# Fitting a minibinder to a Nitrosococcus polyketide cyclase/dehydrase

Let's begin with a phenylalanine. It sat in a loop of our target, a polyketide cyclase/dehydrase from Nitrosococcus, and the three helices of a 63-residue minibinder gathered around its ring. Every structure and binding outcome here came from prediction, and none from an experiment.

Here is the target: MVSAQSSIVIVRPVDDVFQFISVNFFQNYPKWSPEVVELEKLSDGPVKVDTLGRQIRNDQGRRTESRFRVTQFEPNRCFSCEGTAQTPFRVIYNFESFDQATKVKFTFELLRVDFFMRPFEKLIEAAIRGGADRVMHNLKGLLEEEATEPSGSAKR

And here is the starting binder: SFEELKEEIEKHPKEIEDLRRRYGLEGTPSFEEVEDDPEKKEEYLEKMAKAAKDEIELMISLQ

The two are predicted to dock like this:
């Protein structure tokens, strides 16, 4: 298993941060991960444990498909998914409220690494960490940009 | 990085033979056949590093 995590402080109430990332995951995810070119919620109704999703990514011209399932949905505490593209993965967002801000910790885990890729484990971890850092910076920018605009006017 | 991938491939030629087989690149010479020819060695390293890079990108697809 290869994993990395990154955290950041977002100056927004935890309700806003959690809603943006989890409740509205299927609307917002491509905003912080622009490689996502298709995103589909395969389950009806609101996001909850066992909600199924499908994405198609375009990473430098290479299109890939993965399917995933919401495995944790704890309001203002935790949102996580597990899925399979070529390799099983887990994504975990943890939320901690303090003052008027939210600490978000993002964890990405590769649950299995094929034996012929093991020489690259340090490079794989570096790629995961770089992606995790980028997710955190993108989310902070998106959510704090909302904080500088009166709510409601940005929807136009 | 891509250059770091080439460096790791050069260090682990036996492990990379399975990568070559996995990606259907067996029509290319093995590392041992090309390691003494700088042009062919670089071509080999480019192909294997691309295959490794593509695999890594597939592994991190829900970030």

That phenylalanine was F120, part of a hydrophobic stretch of the target that included F115, F116, M117 and P119. The binder's first two helices covered this stretch. Its third helix ran on past target R62 and Q86, bringing the binder's tail to the strand residues F89 and F108. We'll compare each design with the best design so far, on which it was built.

## The tip of the tail

The first design carried Q63I, and the replacement was predicted to be neutral. The binder's glutamine had rested against target F108, I128 and G131 and hydrogen-bonded to the I128 backbone. Isoleucine gave up that bond but also reached F106 and V135. Plausibly, the added hydrophobic contact just paid for the lost bond. Q63 stayed.

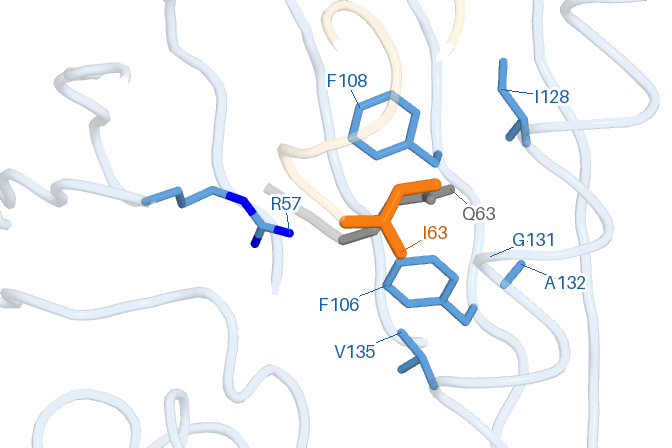
Q63I near target F106, F108, I128 and V135, with the old side chain in gray, the new one in orange and target residues in blue. These views use one predicted model apiece and draw its polar contacts as dashes; the text goes by what most predictions agree on, which may be fewer bonds.

## Around the hydrophobic loop

I9W, in the first helix, was disfavored by the calculation. Isoleucine had touched target F120, whereas with tryptophan the binder could not be placed reliably. The large ring may have been hard to accommodate there, though we had no trustworthy contacts to confirm it.

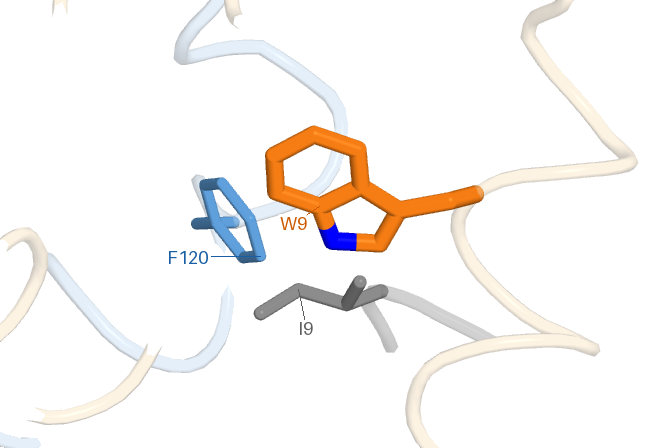
I9W beside target F120, with the variant laid onto the earlier design's pose.

With A52R, in the third helix, computed binding went down sharply. Alanine had also sat against target F120, and again no dependable complex emerged. I would infer that a spot suited to a methyl group could not take a long, charged side chain.

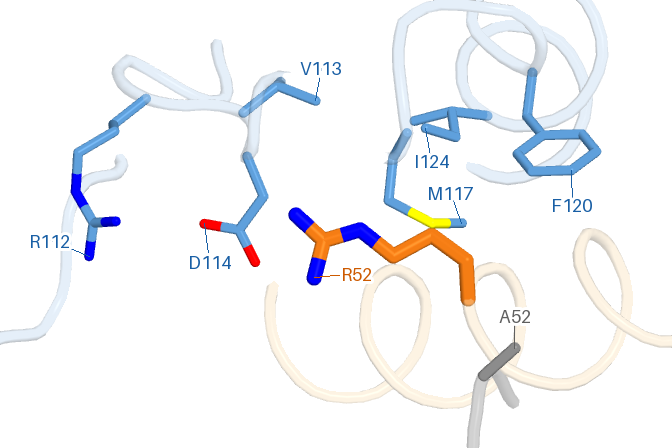
A52R among target D114, M117, F120 and I124.

Next came D18E, in the second helix, and the modelled interface improved. Both acids lay against target F115 and F116, so the partners alone did not explain the gain. Perhaps glutamate's extra methylene offered the rings more nonpolar surface while holding the charge farther out. Elsewhere, binder E55 lost its hydrogen bond to target Q86, and binder L58 eased away from target R62. E18 was carried forward.

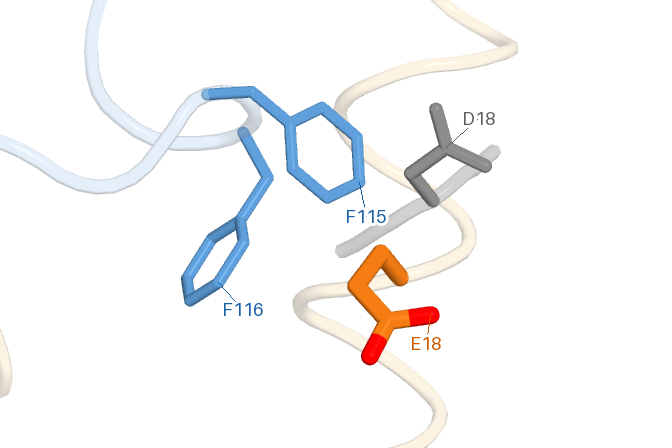
D18E next to target F115 and F116.

Pairing I9W with H12F had a negative predicted effect. Phenylalanine kept histidine's contact with target P119, but tryptophan only grazed target F120. Binder E4 and E8 lost their hold on target L123 and F120, respectively, although the other helices picked up some contacts. That suggested a displaced first helix and fitted the earlier tryptophan result, but the part played by H12F remained unknown.

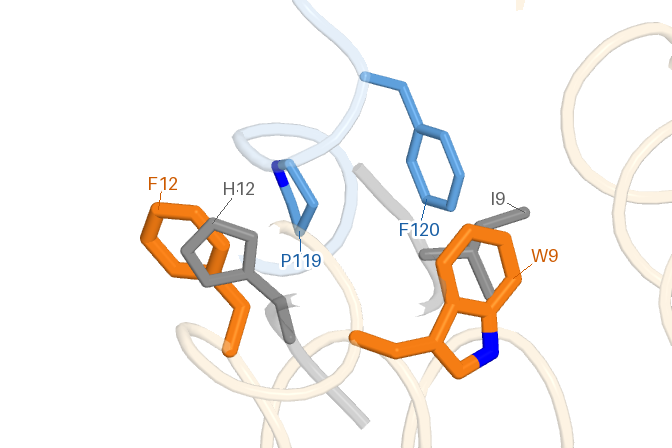
I9W and H12F by target P119 and F120, with the old binder laid onto the new pose.

## The tail and the target's strands

The design combining L58N and Q63F left computed binding about level. Asparagine leaned on target R62, which leucine had only brushed, and binder E55 regained its bond to target Q86. At the tip, phenylalanine kept target F106 but lost F108, G131 and the bond to the I128 backbone. Gains and losses may have cancelled, and neither replacement was kept.

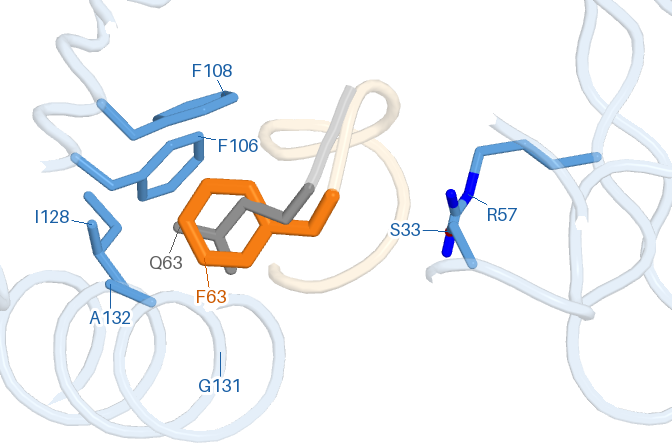
Q63F near target F106, F108, I128 and G131.

When Q63F was paired with E15V, the modelled interface deteriorated. This time the ring lay among target F25, Y29, F89, V91 and F106, and its backbone bonded to Y29. Valine added target F116 and F120 to glutamate's contact with P119, and binder R22 formed a salt bridge with target D114. However, binder I16 came off target F120, and E18 came off target F115. Notice that all those new contacts did not make a better design, and that we could not assign the decline to either replacement alone.

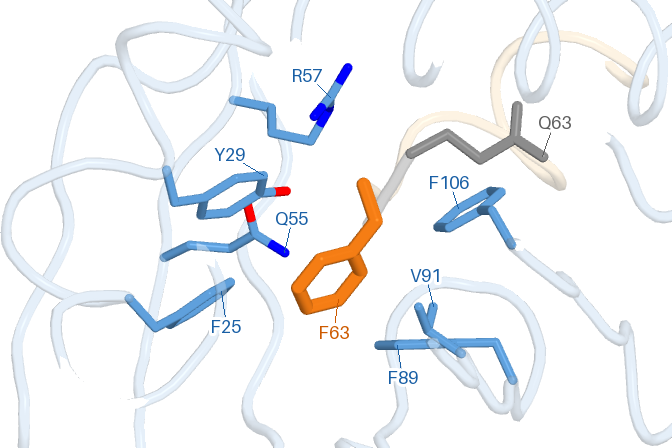
Q63F among target F25, Y29, F89, V91 and F106.

L62P, one step back along the tail, was predicted to be beneficial. In the best design so far, leucine had touched target Y29, F68, F89 and V91. Proline settled against F89 and F108 and preserved the backbone hydrogen bond to Y29. Farther up the helix, binder E57 gained a salt bridge with target R62, and E55 recovered its bond to target Q86. Proline restricts the backbone, so it may have held the tail in a shape that seated the neighboring helix well. P62 joined E18 in the best design so far.

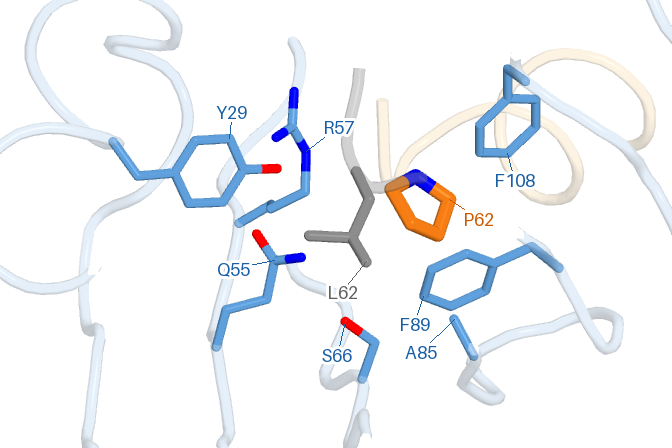
L62P near target Y29, F89 and F108.

## Along the helical faces

Computed binding went down with L19S, in the second helix. Leucine had lain against target F116, which serine scarcely reached. The likely cost was leaving an aromatic ring with a small polar neighbor in place of a hydrophobic cover.

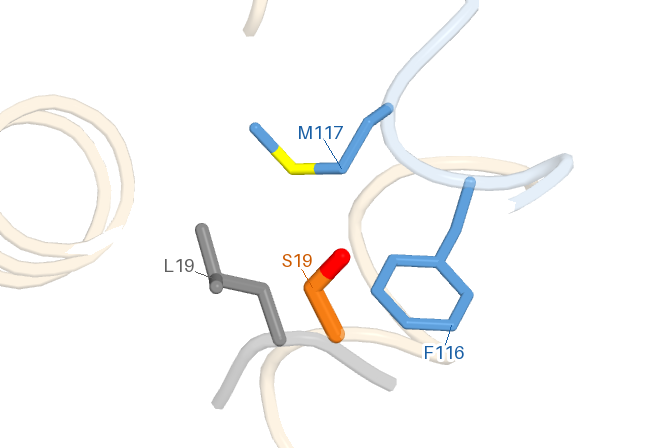
L19S beside target F116 and M117.

S61Y, at the end of the third helix, was predicted to be deleterious. Serine's hydroxyl had hydrogen-bonded to target R57, D59 and T64. Tyrosine retained the backbone bond to R57 and lay against that residue, but the side-chain bonds disappeared, as did the contact between binder L58 and target Q86. Tyrosine has a hydroxyl too, but presumably carried it too far out for this polar patch.

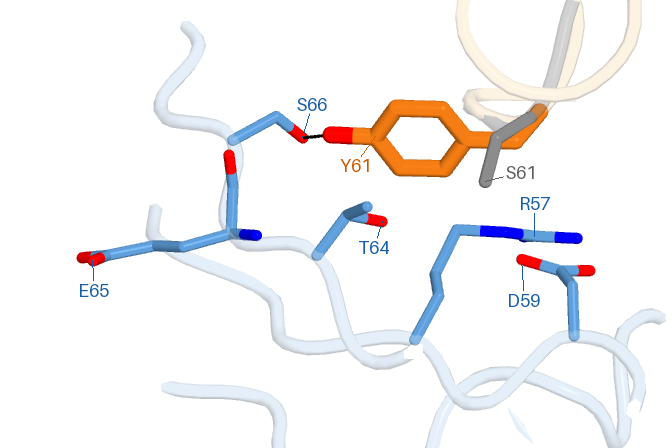
S61Y near target R57, D59 and T64.

Back in the second helix, the calculation disfavored E15L. Leucine maintained glutamate's contact with target P119 and added F115, so the contacts offered no explanation. Both designs with a hydrophobic residue here had now fallen behind. One possibility was that this partly exposed position suited a side chain whose tip could remain in water.

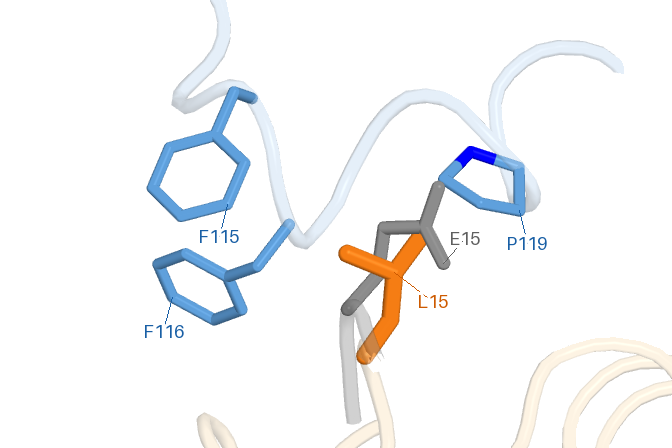
E15L by target F115, F116 and P119.

For L19H together with E55D, the predicted effect was negative. Histidine still met target F116 and also reached M117. Aspartate stayed on M117 and no longer sat close to the like charge of target D114, but it lost the bond to Q86. Binder E18 also slipped off target F115. Either the more polar residue at 19 or the shorter reach at 55 could have been responsible.

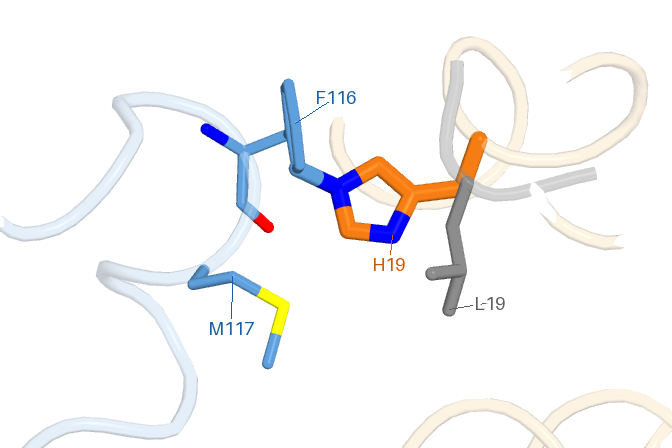
L19H next to target F116 and M117.

## The helices flanking F120

A design with E8M and E57L was strongly disfavored. Binder E8 had rested on target F120, and E57 had made the salt bridge to target R62. Leucine could not supply that charge, but the modelled complex was too uncertain to show what either new side chain did, or which mattered more.

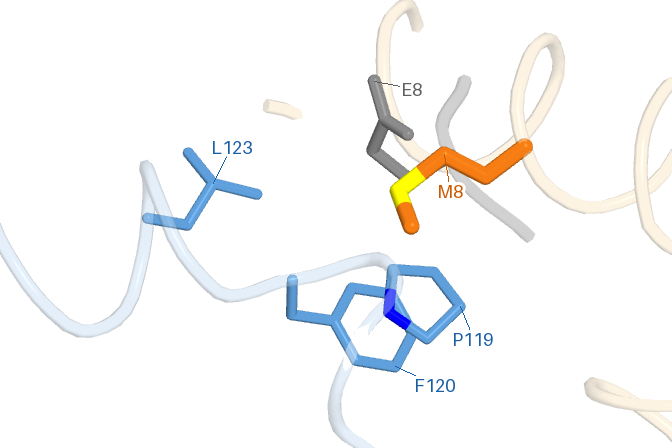
E8M near target P119, F120 and L123, with the variant laid onto the earlier design's pose.

With I56M, in the third helix, the modelled interface deteriorated. Isoleucine had contacted target M117 and I124. Methionine kept I124 but traded M117 for L123, and the backbone hydrogen bond between binder D54 and target R62 was lost. Since both side chains are hydrophobic, shape was probably the issue, with the compact, branched one fitting better.

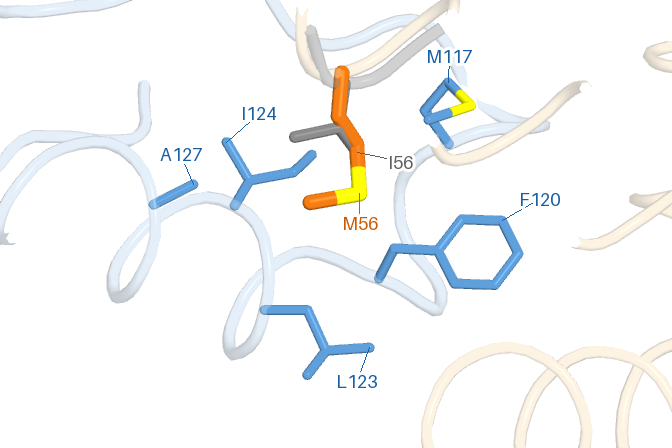
I56M among target M117, L123 and I124.

Combining E8F with E55M sent computed binding far down. The glutamates had touched target F120 and M117, respectively, and no reliable arrangement was found for their replacements. Methionine would have removed the repulsion from target D114, but also the glutamate's bond to Q86, while phenylalanine might have crowded the loop. We could not separate those effects.

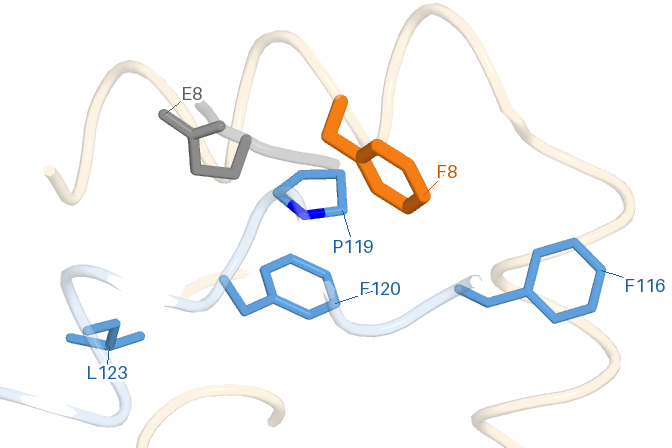
E8F by target F116, P119, F120 and L123.

The pair E8V and I9V, in the first helix, was favored by the calculation. V8 touched target P119 as well as F120, and V9 preserved isoleucine's contact with F120. Elsewhere, binder L58 returned to target R62 and E55 moved clear of target D114, while E57 lost its salt bridge. Small hydrophobic side chains may have let the helix nestle against the loop, although neither valine was tested alone. Both were kept.

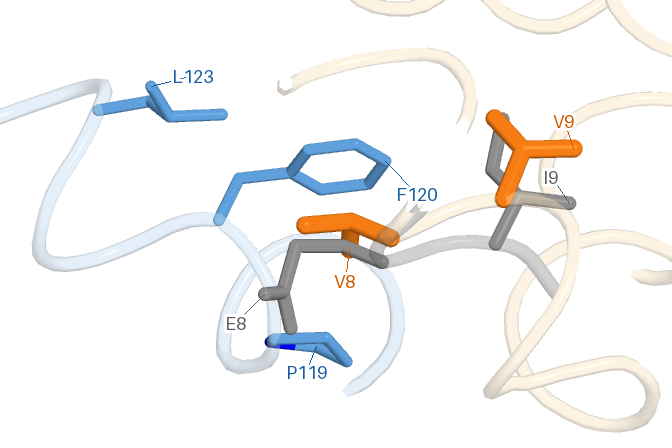
E8V and I9V beside target P119, F120 and L123.

## The whole interface

The best design overall carried E8V, I9V, D18E and L62P. Its predicted binding was far better than that of the starting design, and its interface was modelled with confidence.

Here is its sequence: SFEELKEVVEKHPKEIEELRRRYGLEGTPSFEEVEDDPEKKEEYLEKMAKAAKDEIELMISPQ

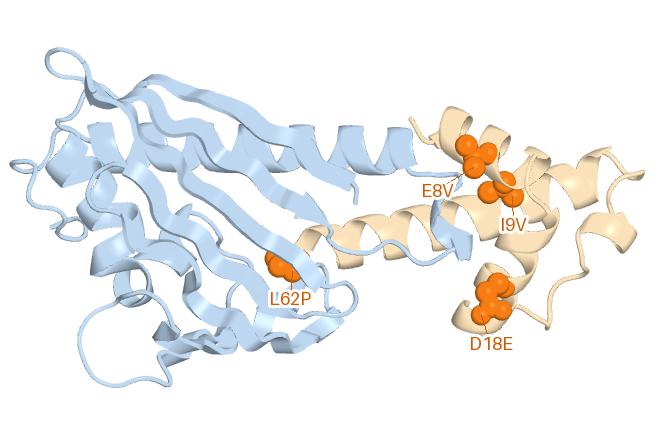
The whole final complex, with the target in pale blue, the binder in pale orange and the side chains from E8V, I9V, D18E and L62P as orange spheres.

So what did this target want from a binder? Around target P119 and F120, the predictions favored a close fit of aliphatic side chains, with the valine pair at binder positions 8 and 9 and alanine at 52, alongside the unchanged L5 and I16. Over target F115 and F116, they favored glutamate at 18 and leucine at 19, while glutamate was also preferred at nearby 15. Against target M117 and I124, they preferred isoleucine at 56.

Toward the target's strands, the predictions favored a small hydrogen-bonding serine at binder position 61 and proline at 62, while 63 accepted glutamine or isoleucine. Binder E55 supplied a bond to target Q86, though its value was never isolated, and the best design managed without the salt bridge to target R62.

The replacements to avoid, by these calculations, were bulky ones at binder positions 9, 52 and 61, polar ones at 19 and hydrophobic ones at 15. Large hydrophobic residues at 8 were suspect too, though they appeared only alongside other replacements. Even on this greasy surface, the predictions favored side chains of fitting size and shape over simply adding hydrophobic bulk.